Researcher: The target, 6-phospho-beta-glucosidase from Enterobacteriaceae, has this sequence: MSQKLKVVTIGGGSSYTPELLEGFIKRYHELPVSELWLVDVEGGKAKLDIIFDLCQRMIDNAGVPMKLYKTLDRREALKDADFVTTQLRVGHYPRANWMNVFH

The starting nanobody, numbered sequentially along its chain, is: QVQLQESGGGLVQAGGSLRLSCAGSGRTDSIILVAWFRQAPGKEREFVSSINFNNGRTVYRDSVKGRFTIARDNAANAVYLQMNSLKPEDTAVYYCAAVDLDTADFYWGQGTQVTVSS

Where does it sit?

Modeller: Its CDR2 lies against the target's Asp80–Ala81–Asp82 loop and N-terminus. CDR3 meets helical Arg74, Arg75 and Leu78 and strand residue Val84, while CDR1 touches Lys79, Asp82 and Phe83. The framework reaches Phe83, Trp98 and Val101. All structures and outcomes here are computed predictions, with no binding measured.

Researcher: The first trial is N52D/D102Y. Binder Asn52 hydrogen-bonds to the backbone of target Lys79 and Ala81. Binder Asp102 forms a salt bridge with target Arg75 and a backbone hydrogen bond to Arg74.

Modeller: Predicted binding is greatly reduced, and no reliable pose emerges. Aspartate lacks asparagine's donor group and brings negative charge near target Asp80, while tyrosine gives up the salt bridge. Either could be responsible.

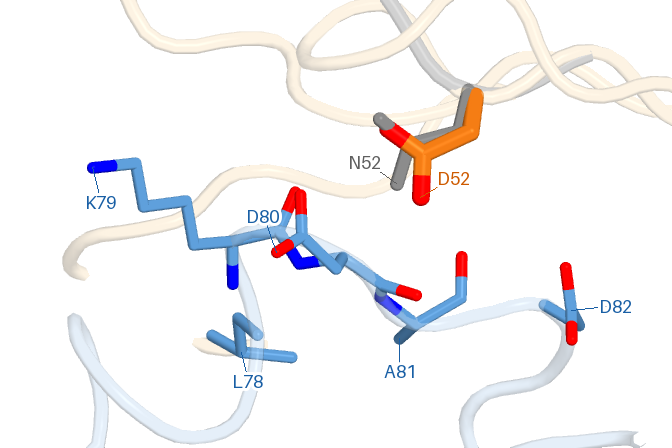
N52D overlaid on the earlier pose, with the old side chain gray, the new one orange and target Leu78 to Asp82 blue. Throughout, dashed lines are the polar contacts of just the one model drawn; a bond that most other predictions lack is treated as absent in the text.

Researcher: What about N54G? In CDR2, Asn54 rests against target Lys79 and hydrogen-bonds to Asp80.

Modeller: It underperforms in silico. Glycine only grazes Lys79, and binder Asn55 also loses its bond to Asp80. A side chain here probably steadies the neighbouring contacts as well as making its own.

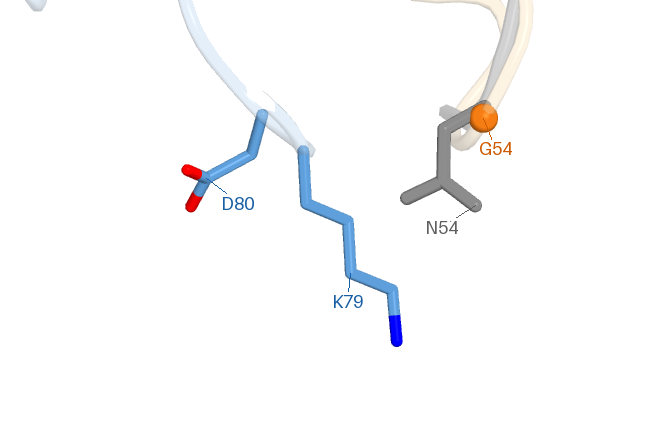
N54G beside target Lys79 and Asp80.

Researcher: Take L101P/D105N, in CDR3. Leu101 lies against target Arg75 and Leu78, and Asp105 has no lasting contact.

Modeller: The pair scores below the running best, still the starting design. Pro101 keeps both contacts and adds a backbone hydrogen bond to target Arg74, while Asn105 stays unengaged. Elsewhere, contacts with target Leu5, Asp82 and Thr85 drop out as others form. Proline may be reshaping the loop, though this trial cannot separate the substitutions.

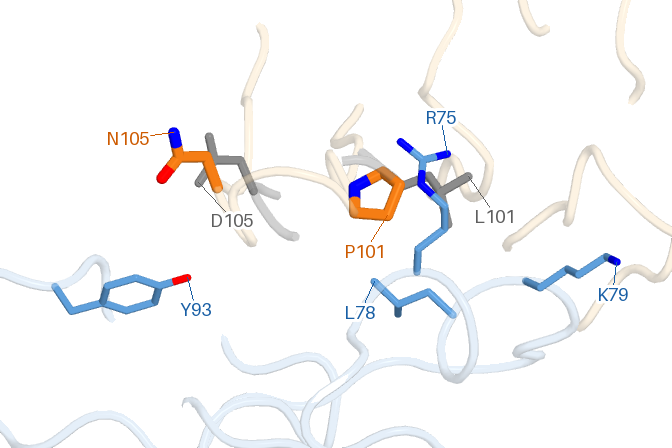
L101P/D105N with target Arg75, Leu78, Lys79 and Tyr93.

Researcher: And N55K/F106N? Asn55 in CDR2 hydrogen-bonds to target Asp80, and Phe106 in CDR3 covers target Val84, Thr85 and Trp98.

Modeller: Predicted binding is essentially unchanged, so neither is kept. Lys55 hardly reaches Asp80, but Asn106 hydrogen-bonds to target Thr86, and binder Tyr60 gains a backbone bond to Gln3. The new polar contacts may offset the losses.

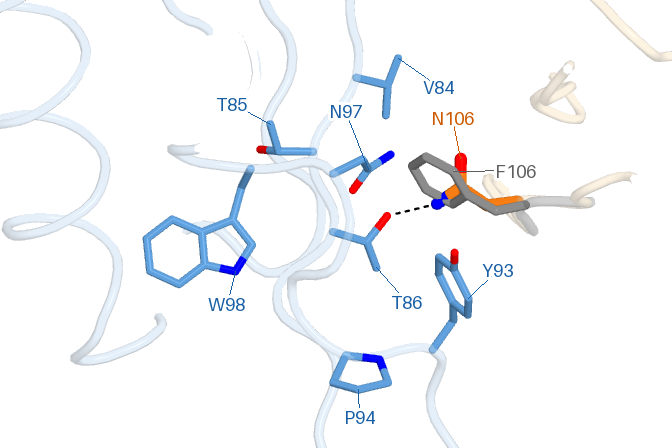
F106N near target Val84, Thr85, Thr86 and Trp98.

Researcher: How does T58V/V99A fare? Thr58 in CDR2 bonds through its backbone to target Gln3, and Val99 in CDR3 touches target Val84.

Modeller: It is predicted to diminish binding. Val58 retains the backbone bond, whereas Ala99 scarcely reaches Val84. Lost hydrophobic contact is a plausible cause, but removing the threonine hydroxyl could matter too.

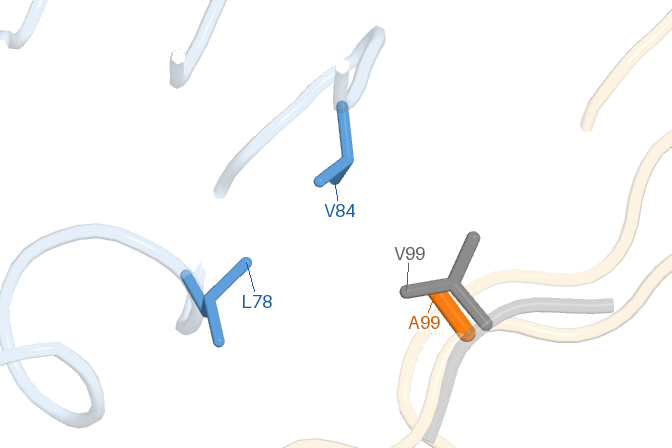
V99A near target Leu78 and Val84.

Researcher: In CDR1, Leu33 sits against target Asp82 and Phe83. What does L33S do?

Modeller: It is predicted to be severely damaging, leaving the complex without a dependable pose. Small, polar serine probably cannot fill leucine's space, whether against the target or in support of the binder's own loops.

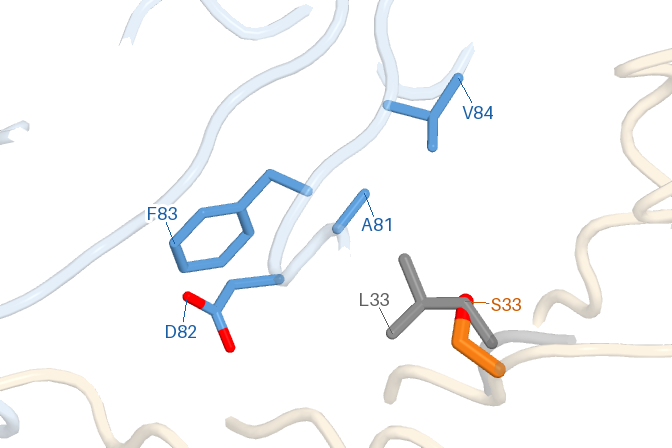
L33S beside target Ala81 to Val84.

Researcher: Consider N52V, at the CDR2 asparagine that bonds to the target's Lys79 and Ala81 backbone and touches Asp80.

Modeller: That scores far below the running best, with no trustworthy placement. Valine's side chain cannot hydrogen-bond, which suggests the target loop needs asparagine's amide. The earlier aspartate variant fits that reading.

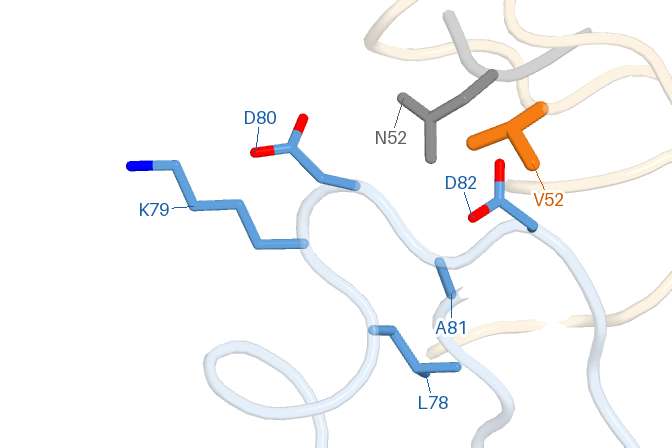
N52V with target Leu78 to Asp82.

Researcher: D105E lengthens a CDR3 side chain that has no stable target contact. What happens?

Modeller: It is predicted to be tolerated, without benefit. Glu105 finds no partner either, which probably explains the indifference. A new backbone bond between binder Phe47 and target Val101 brings no evident gain.

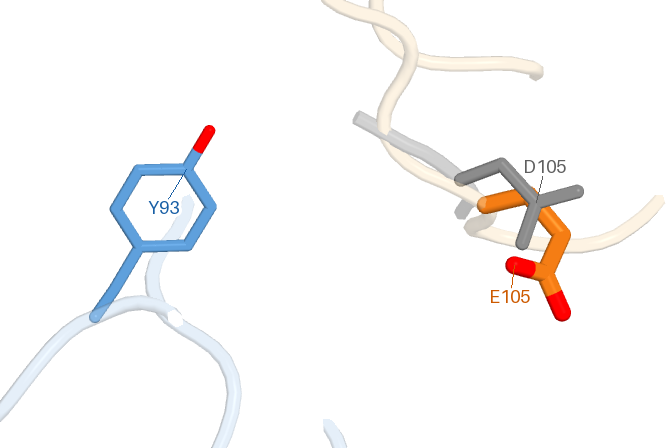
D105E near target Tyr93.

Researcher: What about F106E, replacing the ring that lies on target Val84, Thr85 and Trp98?

Modeller: It scores level with the running best and is not adopted. Glu106 hydrogen-bonds to target Thr86, and binder Val99 now touches Trp98. As with asparagine, a polar contact seems able to stand in for the ring.

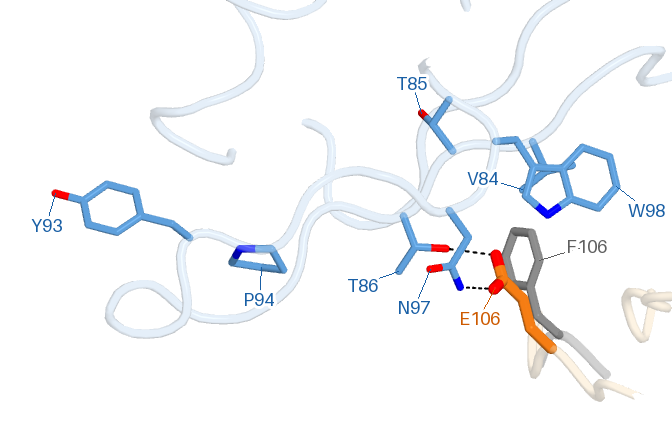
F106E among target Val84, Thr85, Thr86 and Trp98.

Researcher: Next is T103S, in CDR3, where threonine just brushes target Arg74.

Modeller: Predicted binding stays about the same. Serine is equally peripheral, so the methyl group probably contributes little. Binder Phe37 and Phe106 lose contact with target Trp98 at no apparent cost.

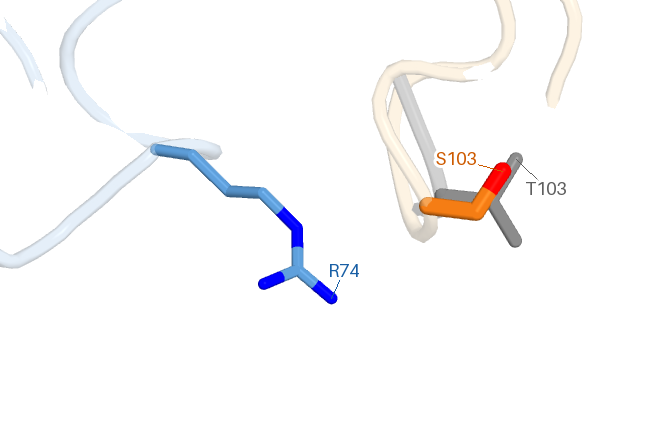
T103S beside target Arg74.

Researcher: Arg57 in CDR2 forms a salt bridge with target Asp82 and hydrogen-bonds to the Lys4 backbone. How does R57Y compare?

Modeller: It underperforms badly in silico. Tyrosine touches Asp82 and hydrogen-bonds to target Gln3, but both original bonds are gone, and binder Leu33 leaves target Phe83. A neutral ring apparently cannot replace the charge pairing.

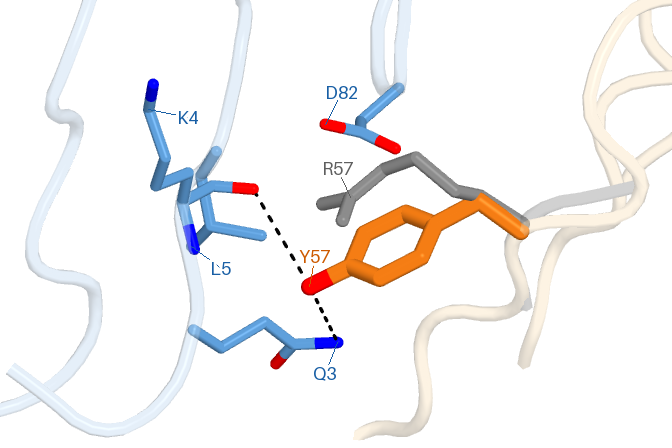
R57Y with target Gln3, Lys4, Leu5 and Asp82.

Researcher: And N54H, where asparagine contacts target Lys79 and bonds to Asp80?

Modeller: Predicted binding holds steady, and asparagine stays. Histidine reproduces both interactions. Set beside glycine, this suggests the position needs a side chain able to reach Asp80 and donate a hydrogen bond.

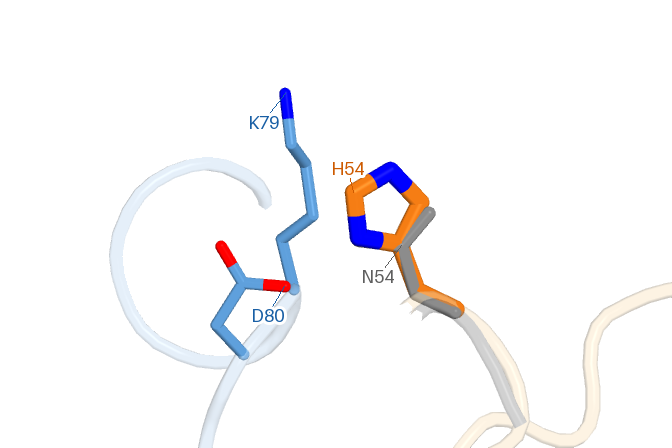
N54H beside target Lys79 and Asp80.

Researcher: R57Q/V59H changes the arginine paired with target Asp82, plus the CDR2 valine nestled against target Leu5, Asp82 and Phe83.

Modeller: The combination is predicted to be damaging. Gln57 makes only glancing contact. His59 hydrogen-bonds to Asp82 but leaves Leu5, and binder Leu33 and Thr58 lose their contacts. Losing the salt bridge is a likely factor, as with tyrosine, though histidine's share is unknown.

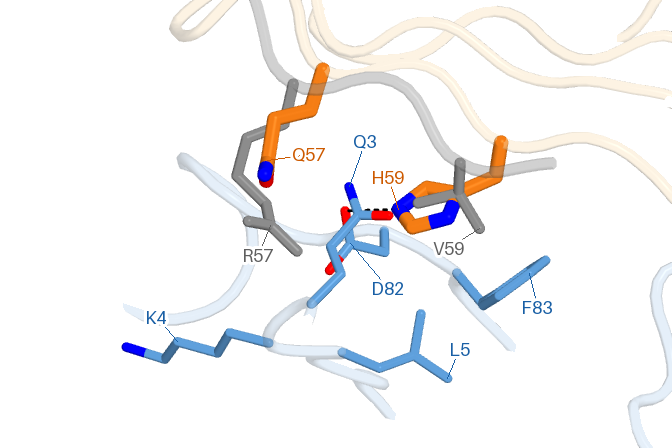
R57Q/V59H with target Gln3, Leu5, Asp82 and Phe83.

Researcher: What does D105N do alone, given that Asp105 has no steady target partner?

Modeller: Predicted binding is about unchanged, and Asn105 remains out of contact. The charge seems unimportant here, which points to proline as the likelier problem in L101P/D105N.

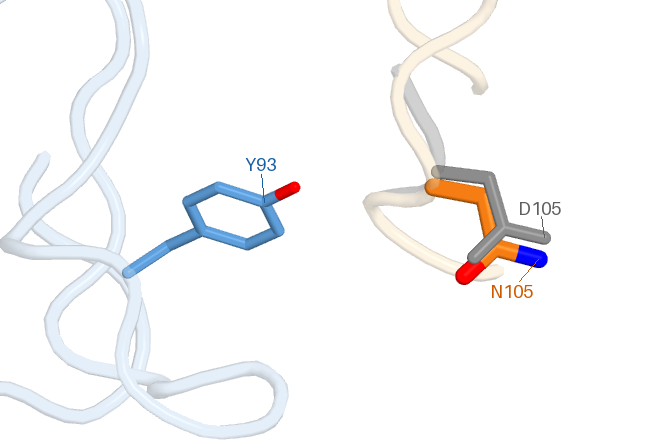
D105N near target Tyr93.

Researcher: Now T58S/D100T. Thr58 has its backbone bond to target Gln3, and Asp100 in CDR3 only skims target Leu78.

Modeller: The pair is predicted to diminish binding sharply, and no convincing pose remains. Those contacts do not explain so large an effect. Either side chain might help shape its own loop.

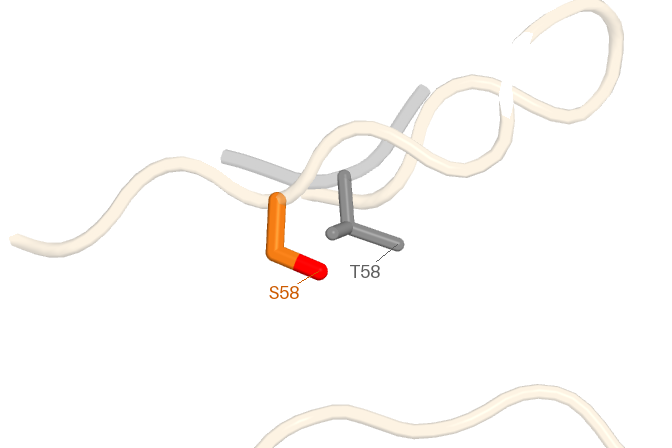
T58S, with no target residue close enough to be drawn.

Researcher: How about L101I/F106E? Leu101 contacts target Arg75 and Leu78, and Phe106 contacts target Val84, Thr85 and Trp98.

Modeller: This outperforms the starting design in silico and becomes the running best. Ile101 keeps leucine's contacts and also reaches target Lys79, while Glu106 touches and hydrogen-bonds to Trp98. F106E alone was neutral, so the gain may come from isoleucine's fit against the helix or from the two together.

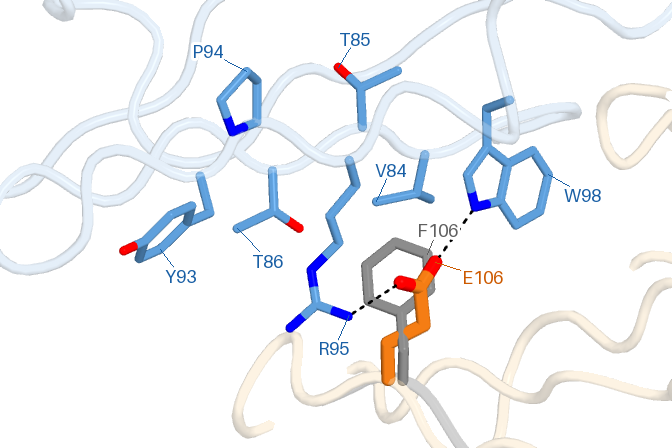
F106E near target Val84, Thr86, Arg95 and Trp98.

Researcher: On that background comes S50N. Ser50 in CDR2 hydrogen-bonds to the backbone of target Asp82.

Modeller: Predicted binding is improved, and Asn50 is carried forward. It makes the same bond, perhaps with better geometry. Binder Leu33 loses contact with target Asp82 and Phe83, and binder Phe47 with Phe102, so the contacts alone do not account for the gain.

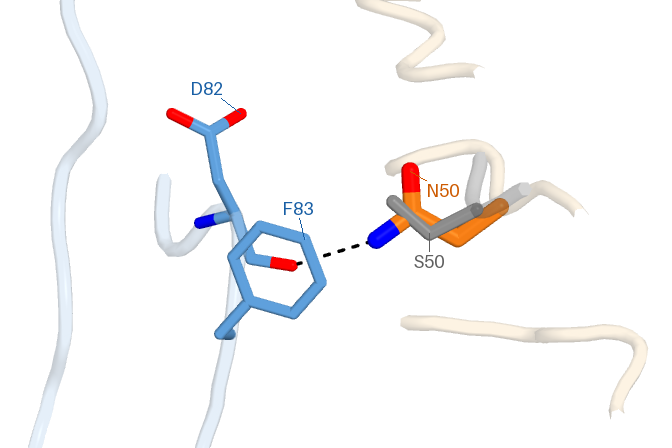
S50N beside target Asp82 and Phe83.

Researcher: What about A35N? Ala35, in CDR1, makes no consistent target contact.

Modeller: It is predicted to be advantageous and joins the running best. Asn35 has no steady contact either, so any effect is presumably indirect, perhaps through support of the binder's loops.

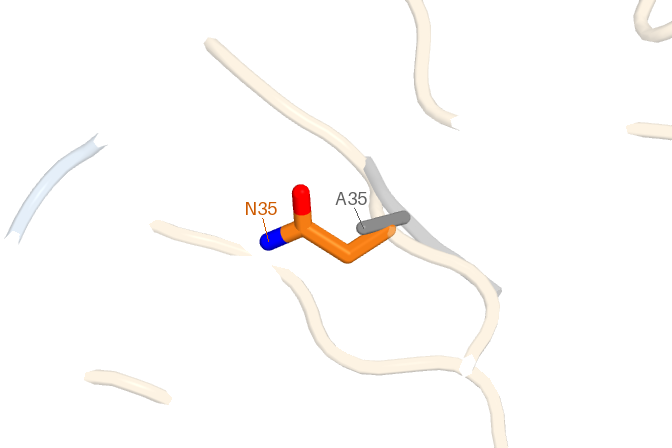
A35N, with no target residue near enough to be shown.

Researcher: Take N54D/D102I. Asn54 touches target Lys79 and bonds to Asp80, while Asp102 pairs with target Arg75 and bonds through its backbone to Arg74.

Modeller: It scores far below the running best and yields no reliable pose. Asp54 would face another acid, and Ile102 cannot form the salt bridge. This echoes N52D/D102Y, but neither trial isolates position 102.

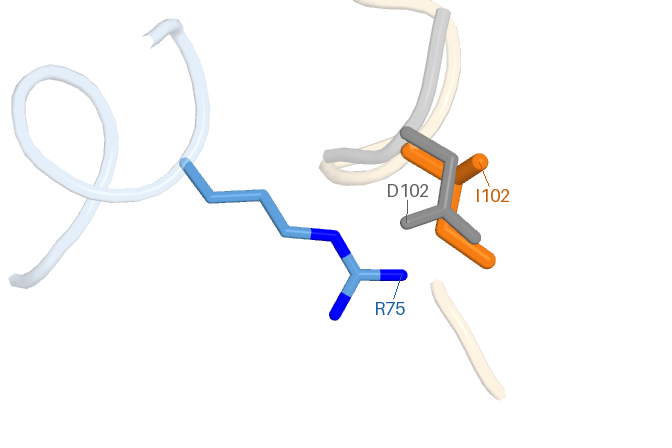
D102I beside target Arg75.

Researcher: Which design is best overall?

Modeller: The one carrying A35N/S50N/L101I/F106E, which scores far above the start and has a confidently predicted interface. Its sequence is: QVQLQESGGGLVQAGGSLRLSCAGSGRTDSIILVNWFRQAPGKEREFVSNINFNNGRTVYRDSVKGRFTIARDNAANAVYLQMNSLKPEDTAVYYCAAVDIDTADEYWGQGTQVTVSS

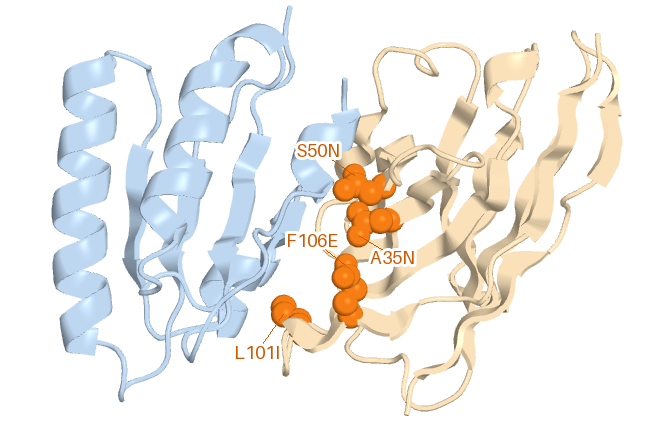
The final complex, with the target pale blue, the binder pale orange and side chains that differ from the start as orange spheres.

Researcher: What does this target want from a binder?

Modeller: The predictions favor hydrogen-bond donors along the target's Lys79–Asp82 stretch: asparagine at binder positions 50 and 52, and asparagine or histidine at 54. They also favor Arg57 pairing with target Asp82, and Val59 stays against target Leu5 and Phe83. At the target helix, the preferred arrangement is hydrophobic Ile101 against Arg75, Leu78 and Lys79, with Asp102 opposite Arg75, though the evidence for both comes from paired substitutions.

Binder Leu33 and Asn35 are favored too, possibly as structural support, since neither has a steady target contact in the final model. Positions 103, 105 and 106 accept the polar replacements tried.

The predictions argue against serine at 33, valine at 52, glycine at 54 and a neutral residue at 57. More tentatively, they discourage acids facing target Asp80, proline at 101, giving up the acid at 102, and changing Thr58 together with Val99 or Asp100.